The target is a bacterial putative GTP cyclohydrolase 1 type 2.

Target sequence: MYKLVFFVPESHKELVKEAIFNAGAGQFDGYEFCSWETLGTGQFRPLSGSQPFIGESGKIEQVNEYRVETICTNDTIKAAVSALKLAHPYEEPAYQYWLVNQEDF

Starting nanobody, numbered sequentially along the chain: EVQLVESGGGLVQPGGSLTLSCAASGFAVSIYNMAWYRQAPGKKRELVAGIIFTGVLVYMDSVKGRFTISRDNAKNSVYLQMNSLRAEDTAVYYCARKPWTLKPSSGDSDSWGQGTLVTVSS

Structure prediction before any mutation:
Amino acid sequence: MYKLVFFVPESHKELVKEAIFNAGAGQFDGYEFCSWETLGTGQFRPLSGSQPFIGESGKIEQVNEYRVETICTNDTIKAAVSALKLAHPYEEPAYQYWLVNQEDF
Amino acid sequence: EVQLVESGGGLVQPGGSLTLSCAASGFAVSIYNMAWYRQAPGKKRELVAGIIFTGVLVYMDSVKGRFTISRDNAKNSVYLQMNSLRAEDTAVYYCARKPWTLKPSSGDSDSWGQGTLVTVSS
């Protein structure tokens, strides 16, 4: 079982969610399209020689974005990340996934 | 060598239809994530439609119900059927192969065609 987390601007949040859910993310125990999300402030400083999508080299940038969290099986994580990368507006979207134990401890 | 060659663009009236084709070589379209993107003058390139390696389809909201992405594994090709075209669909359309590896640092990068122009005007 994987936890999948990604960060997305509001303009593409629902597109990316739909894409990953159709790829098999967010399915759990008789429910589908399961996620949790929160609006927050992302921060970064592009380094010299980078080609930033947003901001300027050497300057700290802050952007409003959503942190979206869902769950994937071992069988669906590849497809979910594939859909995420297609639908996300950034060429290098911020996402992470990790194994979790969920039951029977 | 990976190559993607788009064709089928042209001038069409509003409400008309076009079929775009993307002929791929150097890899099998069946095992990669394939997509159509478009770029209008002065705008950022945006996703139009995609098909991931499992066959799951992704569409931007403005084209749902009007555009259909498909692939033909025997011809190693990807298609975009565009119906009910509008002036806002005017753009250069690009076929892309997107990496399917889970790690961004695998050395795999996007592959793009040269683009085909679609113009919707009366």

Every structure and every effect on binding here is a computational prediction, not a measurement.

## Round 1: I52V/L102I/D110Y

The nanobody's Ile52, in CDR2, rests on the target's Ala79, Ser82, Ala83 and Leu86. In CDR3, Leu102 contacts target Lys78, Val81, Tyr95 and Tyr97, while Asp110 sits near the target's like-charged Glu91. Does I52V/L102I/D110Y help or hurt?

Prediction: It hurts badly. No reliable bound pose emerges, so any relief from charge repulsion may be outweighed by poorer hydrophobic packing.

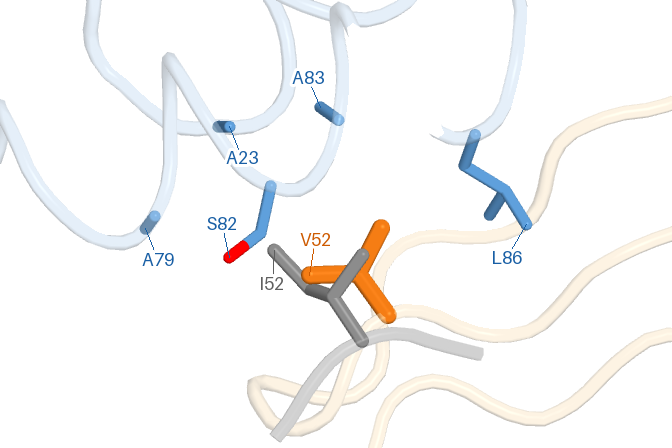
I52V, with the old side chain in gray, the new one in orange, and target residues including Ala79, Ala83 and Leu86 in blue. These views use one predicted model apiece and draw its polar contacts as dashes; the text goes by what most predictions agree on, which may be fewer bonds.

## Round 2: N33S/V56S/V58L

CDR1's Asn33 hydrogen-bonds to target Ser82. In CDR2, Val56 lies against target Asn22 and Ala23, and Val58 against Ala19 of the same helix. Is N33S/V56S/V58L something I'd regret ordering?

Prediction: Probably; binding gets far worse. The nanobody cannot be placed with confidence. Serine may be too short at 33 or too polar at 56.

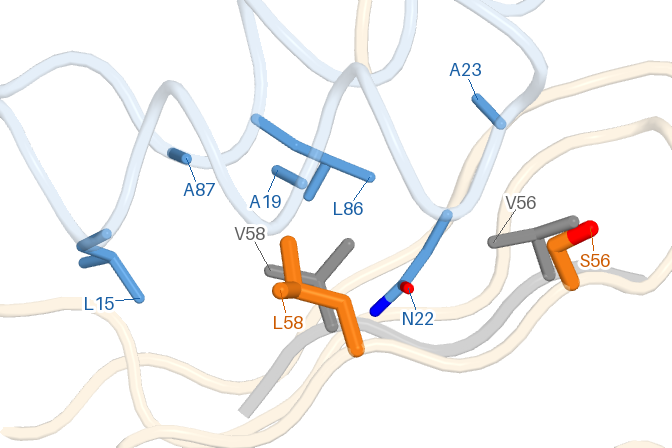
V58L and V56S beside target Ala19, Asn22 and Ala23.

## Round 3: I52Y/T54A/Y59I

Within CDR2, Ile52 sits on the target helix around Ala83, while Thr54 and Tyr59 only graze target Ala79 and Leu15, respectively. Is binding enhanced by I52Y/T54A/Y59I?

Prediction: No, it is greatly diminished. There is no dependable pose to inspect, but tyrosine plausibly needs more room than the helix leaves at 52.

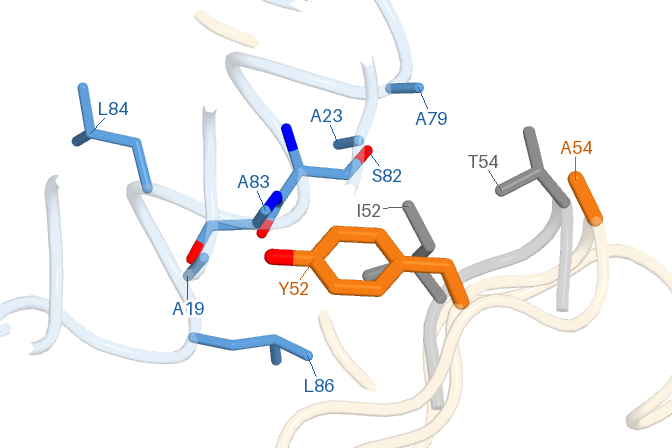
I52Y and T54A laid onto the parent's pose, near target Ala79, Ala83 and Leu86.

## Round 4: I52V/F53Y/K98A

The binder's Ile52 and Phe53 share target Ala79 and Ser82, with the ring also reaching target Lys78. CDR3's Lys98 leans on target Leu86. Does I52V/F53Y/K98A help or hurt?

Prediction: It hurts a great deal. The binding mode becomes uncertain. Shortening both 52 and 98 could leave the target's Leu86 poorly covered.

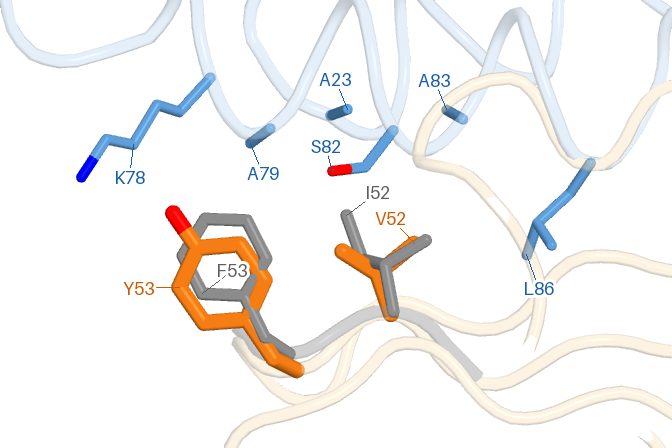
F53Y and I52V superimposed on the parent's pose, with target Lys78, Ala79, Ser82 and Leu86.

## Round 5: I52V/T54V/P104G

The binder's Ile52 spans target residues from Ala79 to Leu86. Its Thr54 just brushes target Ala79, and CDR3's Pro104 skims target Glu92 and Tyr95. Would I regret ordering I52V/T54V/P104G?

Prediction: Probably; binding drops sharply. No convincing complex forms. Valine may underfill position 52, though replacing rigid proline with glycine could also loosen CDR3.

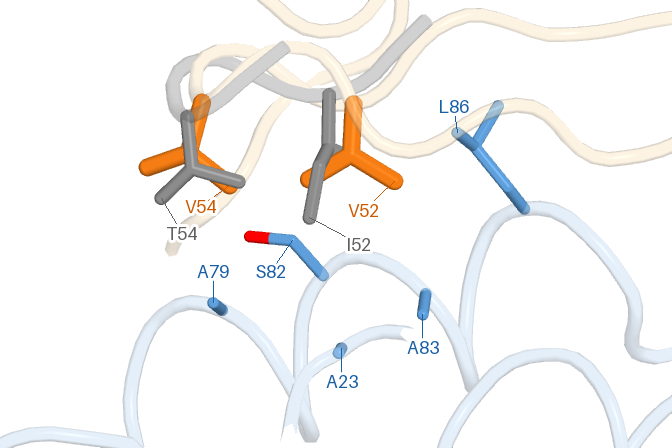
I52V and T54V near target Ala79, Ser82 and Ala83.

## Round 6: F53E/Y59R/K98I

The nanobody's Phe53 covers target Lys78, Ala79 and Ser82. Its Tyr59 hardly reaches target Leu15, and its Lys98 meets target Leu86. Is binding enhanced by F53E/Y59R/K98I?

Prediction: No, it is much weaker. The new contacts are unresolved. Glutamate might seem a good partner for the target's lysine, but it gives up a broad ring and is costly to bury.

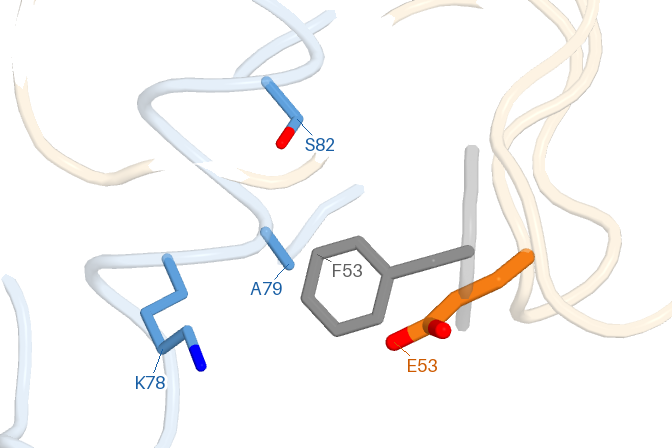
F53E with target Lys78, Ala79 and Ser82.

## Round 7: N33Q/I51L/P104A

The binder's Asn33 hydrogen-bonds to target Ser82. Its Ile51 has only a glancing contact with target Leu86, as its Pro104 does with target Glu92 and Tyr95. Does N33Q/I51L/P104A help or hurt?

Prediction: It hurts severely. No trustworthy pose results. Glutamine keeps the amide, but its extra length may misplace the hydrogen bond.

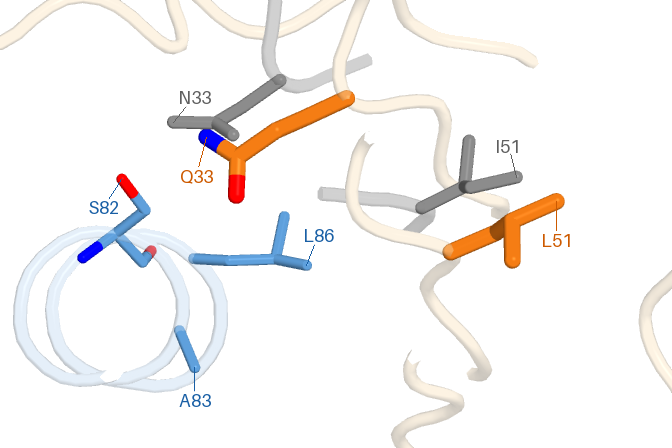
N33Q and I51L near target Ser82, Ala83 and Leu86.

## Round 8: F53Y/T101D/L102W

The parent is still the starting design, whose Phe53 lies over target Lys78, Ala79 and Ser82. Its Thr101 and Leu102 make backbone hydrogen bonds to target Lys85 and Tyr95, respectively, and the leucine nestles against target Lys78, Val81 and Tyr97. Is F53Y/T101D/L102W an order I'd regret?

Prediction: No, it improves binding, and this becomes the parent. Tyr53 hydrogen-bonds to the backbone of target Ala79, while Asp101 hydrogen-bonds to target Ser82 and rests against target Lys85. Trp102 finds no lasting contact, and target Leu86 trades binder Ile52 for Val58. The added polar contacts may explain the gain.

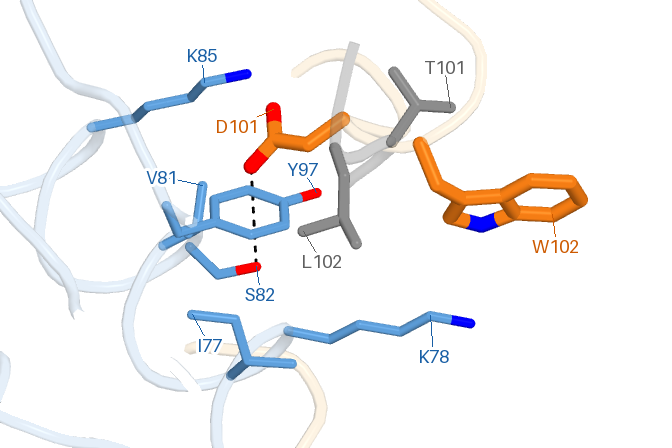
L102W and T101D with target Val81, Ser82, Lys85 and Tyr97.

## Round 9: I52Y/V56G/D101Y

The parent's Ile52 touches target Ala79, Ser82 and Ala83. Its Val56 meets target Asn22 and Ala23, and its Asp101 engages target Ser82 and Lys85. Is binding enhanced by I52Y/V56G/D101Y?

Prediction: No, it falls steeply. The pose is in doubt. The tyrosines could crowd the helix, while glycine leaves nothing to pack at 56.

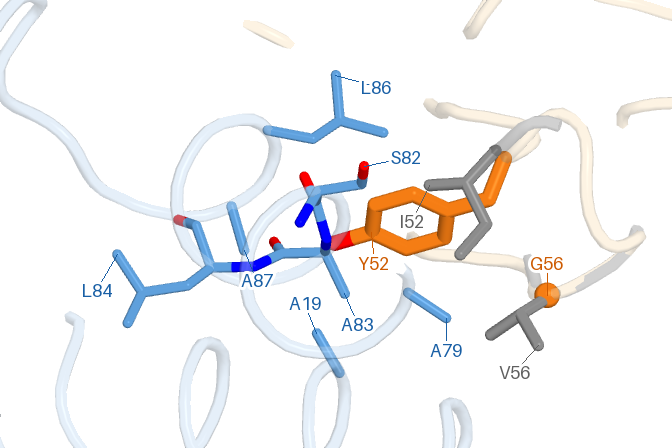
I52Y and V56G laid onto the parent's pose, near target Ala19, Ala83 and Leu86.

## Round 10: I52L/V58F/D108K

The binder's Ile52 sits by target Ala83, and its Val58 bridges target Ala19 and Leu86. CDR3's Asp108 has no consistent partner. Does I52L/V58F/D108K help or hurt?

Prediction: It hurts, by a wide margin. With no clear pose, the cause is a guess: a rigid ring at 58 may not fit between the target's helices.

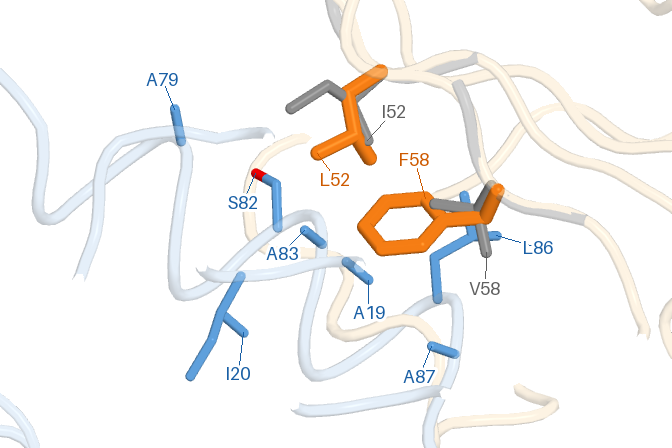
I52L and V58F superimposed on the parent's pose, with target Ala19, Ala83 and Leu86.

## Round 11: V56L/V58Y/Y59M

Along CDR2, Val56 contacts target Asn22 and Ala23, Val58 contacts target Ala19 and Leu86, and Tyr59 grazes target Leu15. Would I regret ordering V56L/V58Y/Y59M?

Prediction: Probably; binding is far poorer. The nanobody finds no settled placement. Alanines let a partner approach closely, so larger side chains at 56 and 58 may push CDR2 away.

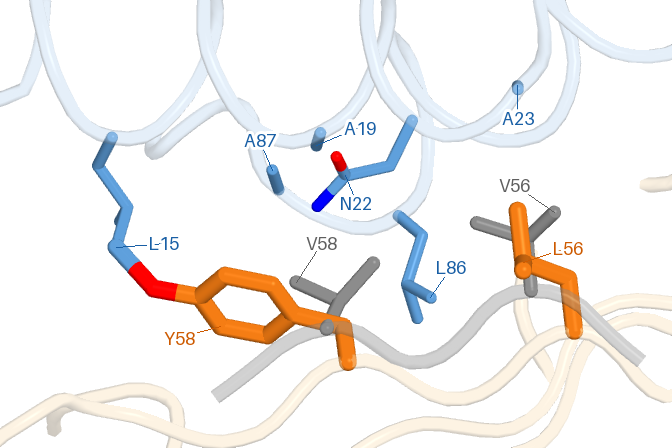
V58Y and V56L beside target Ala19, Asn22, Ala23 and Leu86.

## Round 12: I52L/V56T/W102L

The parent's Ile52 covers target Ala79, Ser82 and Ala83, and its Val56 covers target Asn22 and Ala23. Its Trp102 lacks a stable contact. Is binding enhanced by I52L/V56T/W102L?

Prediction: No, it is strongly diminished. Leu52 loses target Ala79, Thr56 loses target Ala23, binder Tyr53 drops its hydrogen bond, and binder Val58 leaves target Leu86. Leu102 regains target Val81 and Tyr97, and the framework adds contacts, but these apparently cannot make up for a looser CDR2.

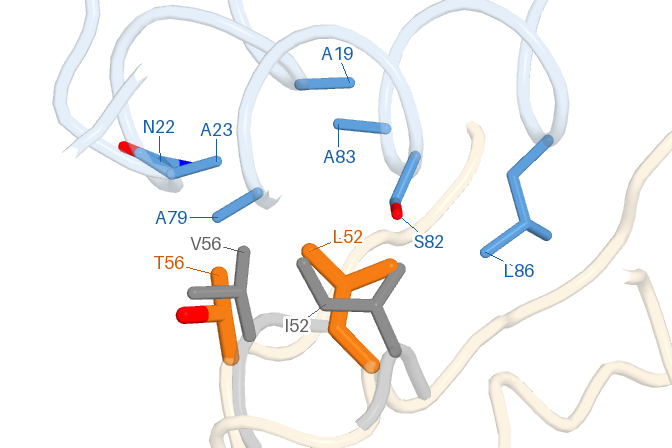
I52L and V56T with target Asn22, Ala23, Ala79 and Ala83.

## Round 13: Y53F/V58I/K98R

The binder's Tyr53 hydrogen-bonds to the backbone of target Ala79. Its Val58 touches target Ala19 and, like its Lys98, target Leu86. Does Y53F/V58I/K98R help or hurt?

Prediction: It helps, and all three mutations carry forward. Phe53 gives up the hydrogen bond but reaches target Lys78. Ile58 adds target Ala83, and Arg98 hydrogen-bonds to the backbones of target Lys85 and Glu91. The binder's Asn33, Ala35 and Tyr37 also close around target Leu86. Fuller packing and arginine's multiple hydrogen-bond donors may both contribute.

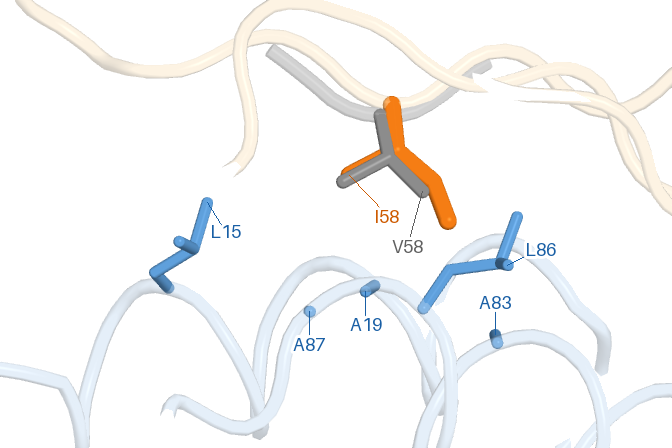
V58I among target Ala19, Ala83 and Leu86.

## Round 14: I51M/F53Y/W102G

In this parent, Ile51 skims target Leu86, Phe53 lies on target Lys78, Ala79 and Ser82, and Trp102 now meets target Tyr97. Is I51M/F53Y/W102G something I'd regret ordering?

Prediction: No, binding improves, making this the parent. Tyr53 keeps the ring's packing and restores the hydrogen bond to target Ala79's backbone. Met51 and Gly102 only brush target Leu86 and Lys85, respectively. The hydroxyl is a plausible contributor, though its effect is not isolated.

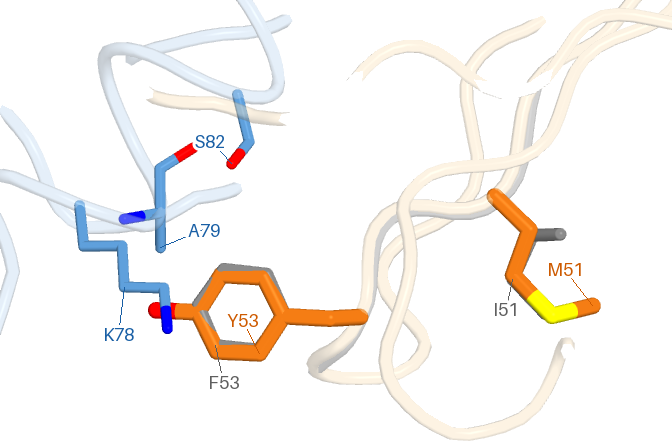
F53Y and I51M with target Lys78, Ala79 and Ser82.

## Round 15: M51V/T54K/V56W

CDR2's Met51 and Thr54 lightly touch target Leu86 and Ala79, respectively, while its Val56 sits against target Asn22 and Ala23. Is binding enhanced by M51V/T54K/V56W?

Prediction: No, it is greatly reduced. Trp56 lands on target Glu18 and Asn22, while Val51 and Lys54 hold no contact. The pose moves, taking binder Ile52 off target Ala79 and Ser82. Tryptophan's bulk probably displaces the loop.

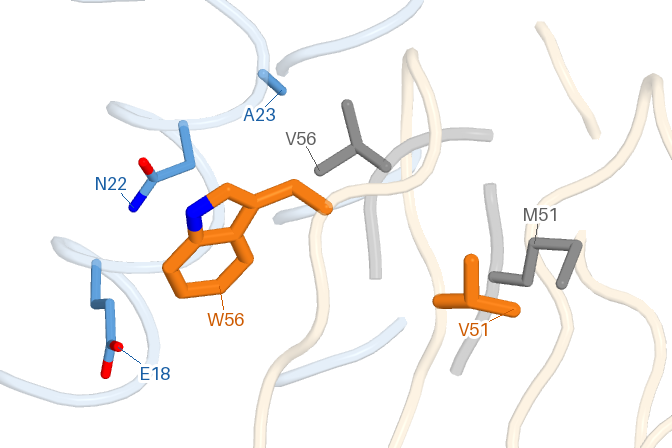
V56W and M51V with target Glu18, Asn22 and Ala23.

## Round 16: M51Y/I58V/P99W

The binder's Met51 grazes target Leu86, and its Ile58 spans target Ala19, Ala83 and Leu86. The backbone of CDR3's Pro99 hydrogen-bonds to target Lys85. Does M51Y/I58V/P99W help or hurt?

Prediction: It hurts heavily. Val58 keeps only target Ala19, Trp99 hardly reaches target Lys85, and Tyr51 has no regular partner. Binder Arg98 also loses its bond to that lysine's backbone. Thinner packing and a disturbed CDR3 may share the blame.

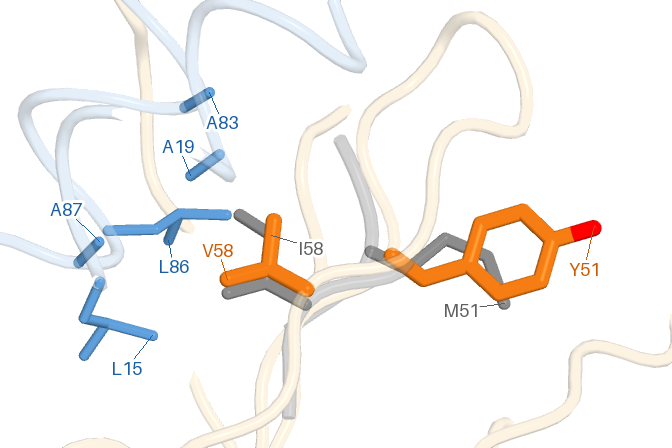
I58V and M51Y near target Ala19, Ala83 and Leu86.

## What this target wants

The best design comes from round 14. It carries I51M/F53Y/V58I/K98R/T101D/L102G and is predicted to bind far better than the start, with a confidently modelled interface.

Final sequence: EVQLVESGGGLVQPGGSLTLSCAASGFAVSIYNMAWYRQAPGKKRELVAGMIYTGVLIYMDSVKGRFTISRDNAKNSVYLQMNSLRAEDTAVYYCARRPWDGKPSSGDSDSWGQGTLVTVSS

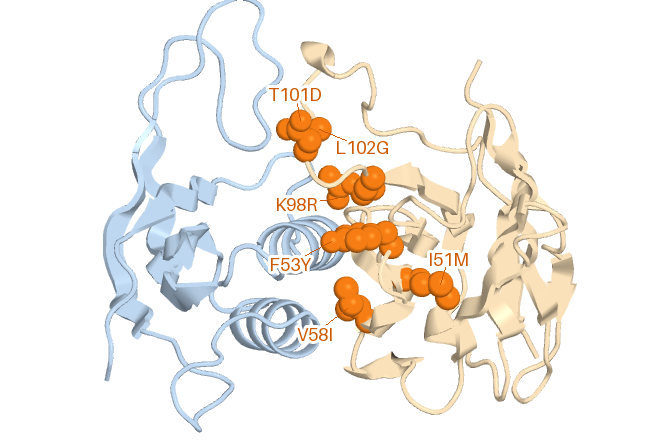
The final complex, with the target in pale blue, the binder in pale orange, and side chains that differ from the start as orange spheres.

Every round combined mutations, so preferences at single positions are inferences. The predictions favor compact, branched hydrophobic side chains against the target's alanine-rich helices: the binder's Ile52, Val56 and Ile58. Beside them, position 53 suits an aromatic ring, with tyrosine able to bond to the target's backbone.

They also favor well-placed polar groups. The binder's Asn33 hydrogen-bonds to target Ser82, its Tyr37 and Arg98 bond to the target's backbone, and its Arg45 and Lys64 form salt bridges with target Glu91 and Glu18. In CDR3, Pro99 holds target Lys85 through its backbone and Trp100 covers target Lys78, Val81, Ser82 and Tyr97, while position 102 can do without a side chain.

The predictions argue against aromatic bulk at binder positions 52, 56 and 58, and against a negative charge at 53. Even conservative swaps deserve caution, since every variant that replaced the binder's Asn33, Ile52 or Val56 is predicted to bind far worse.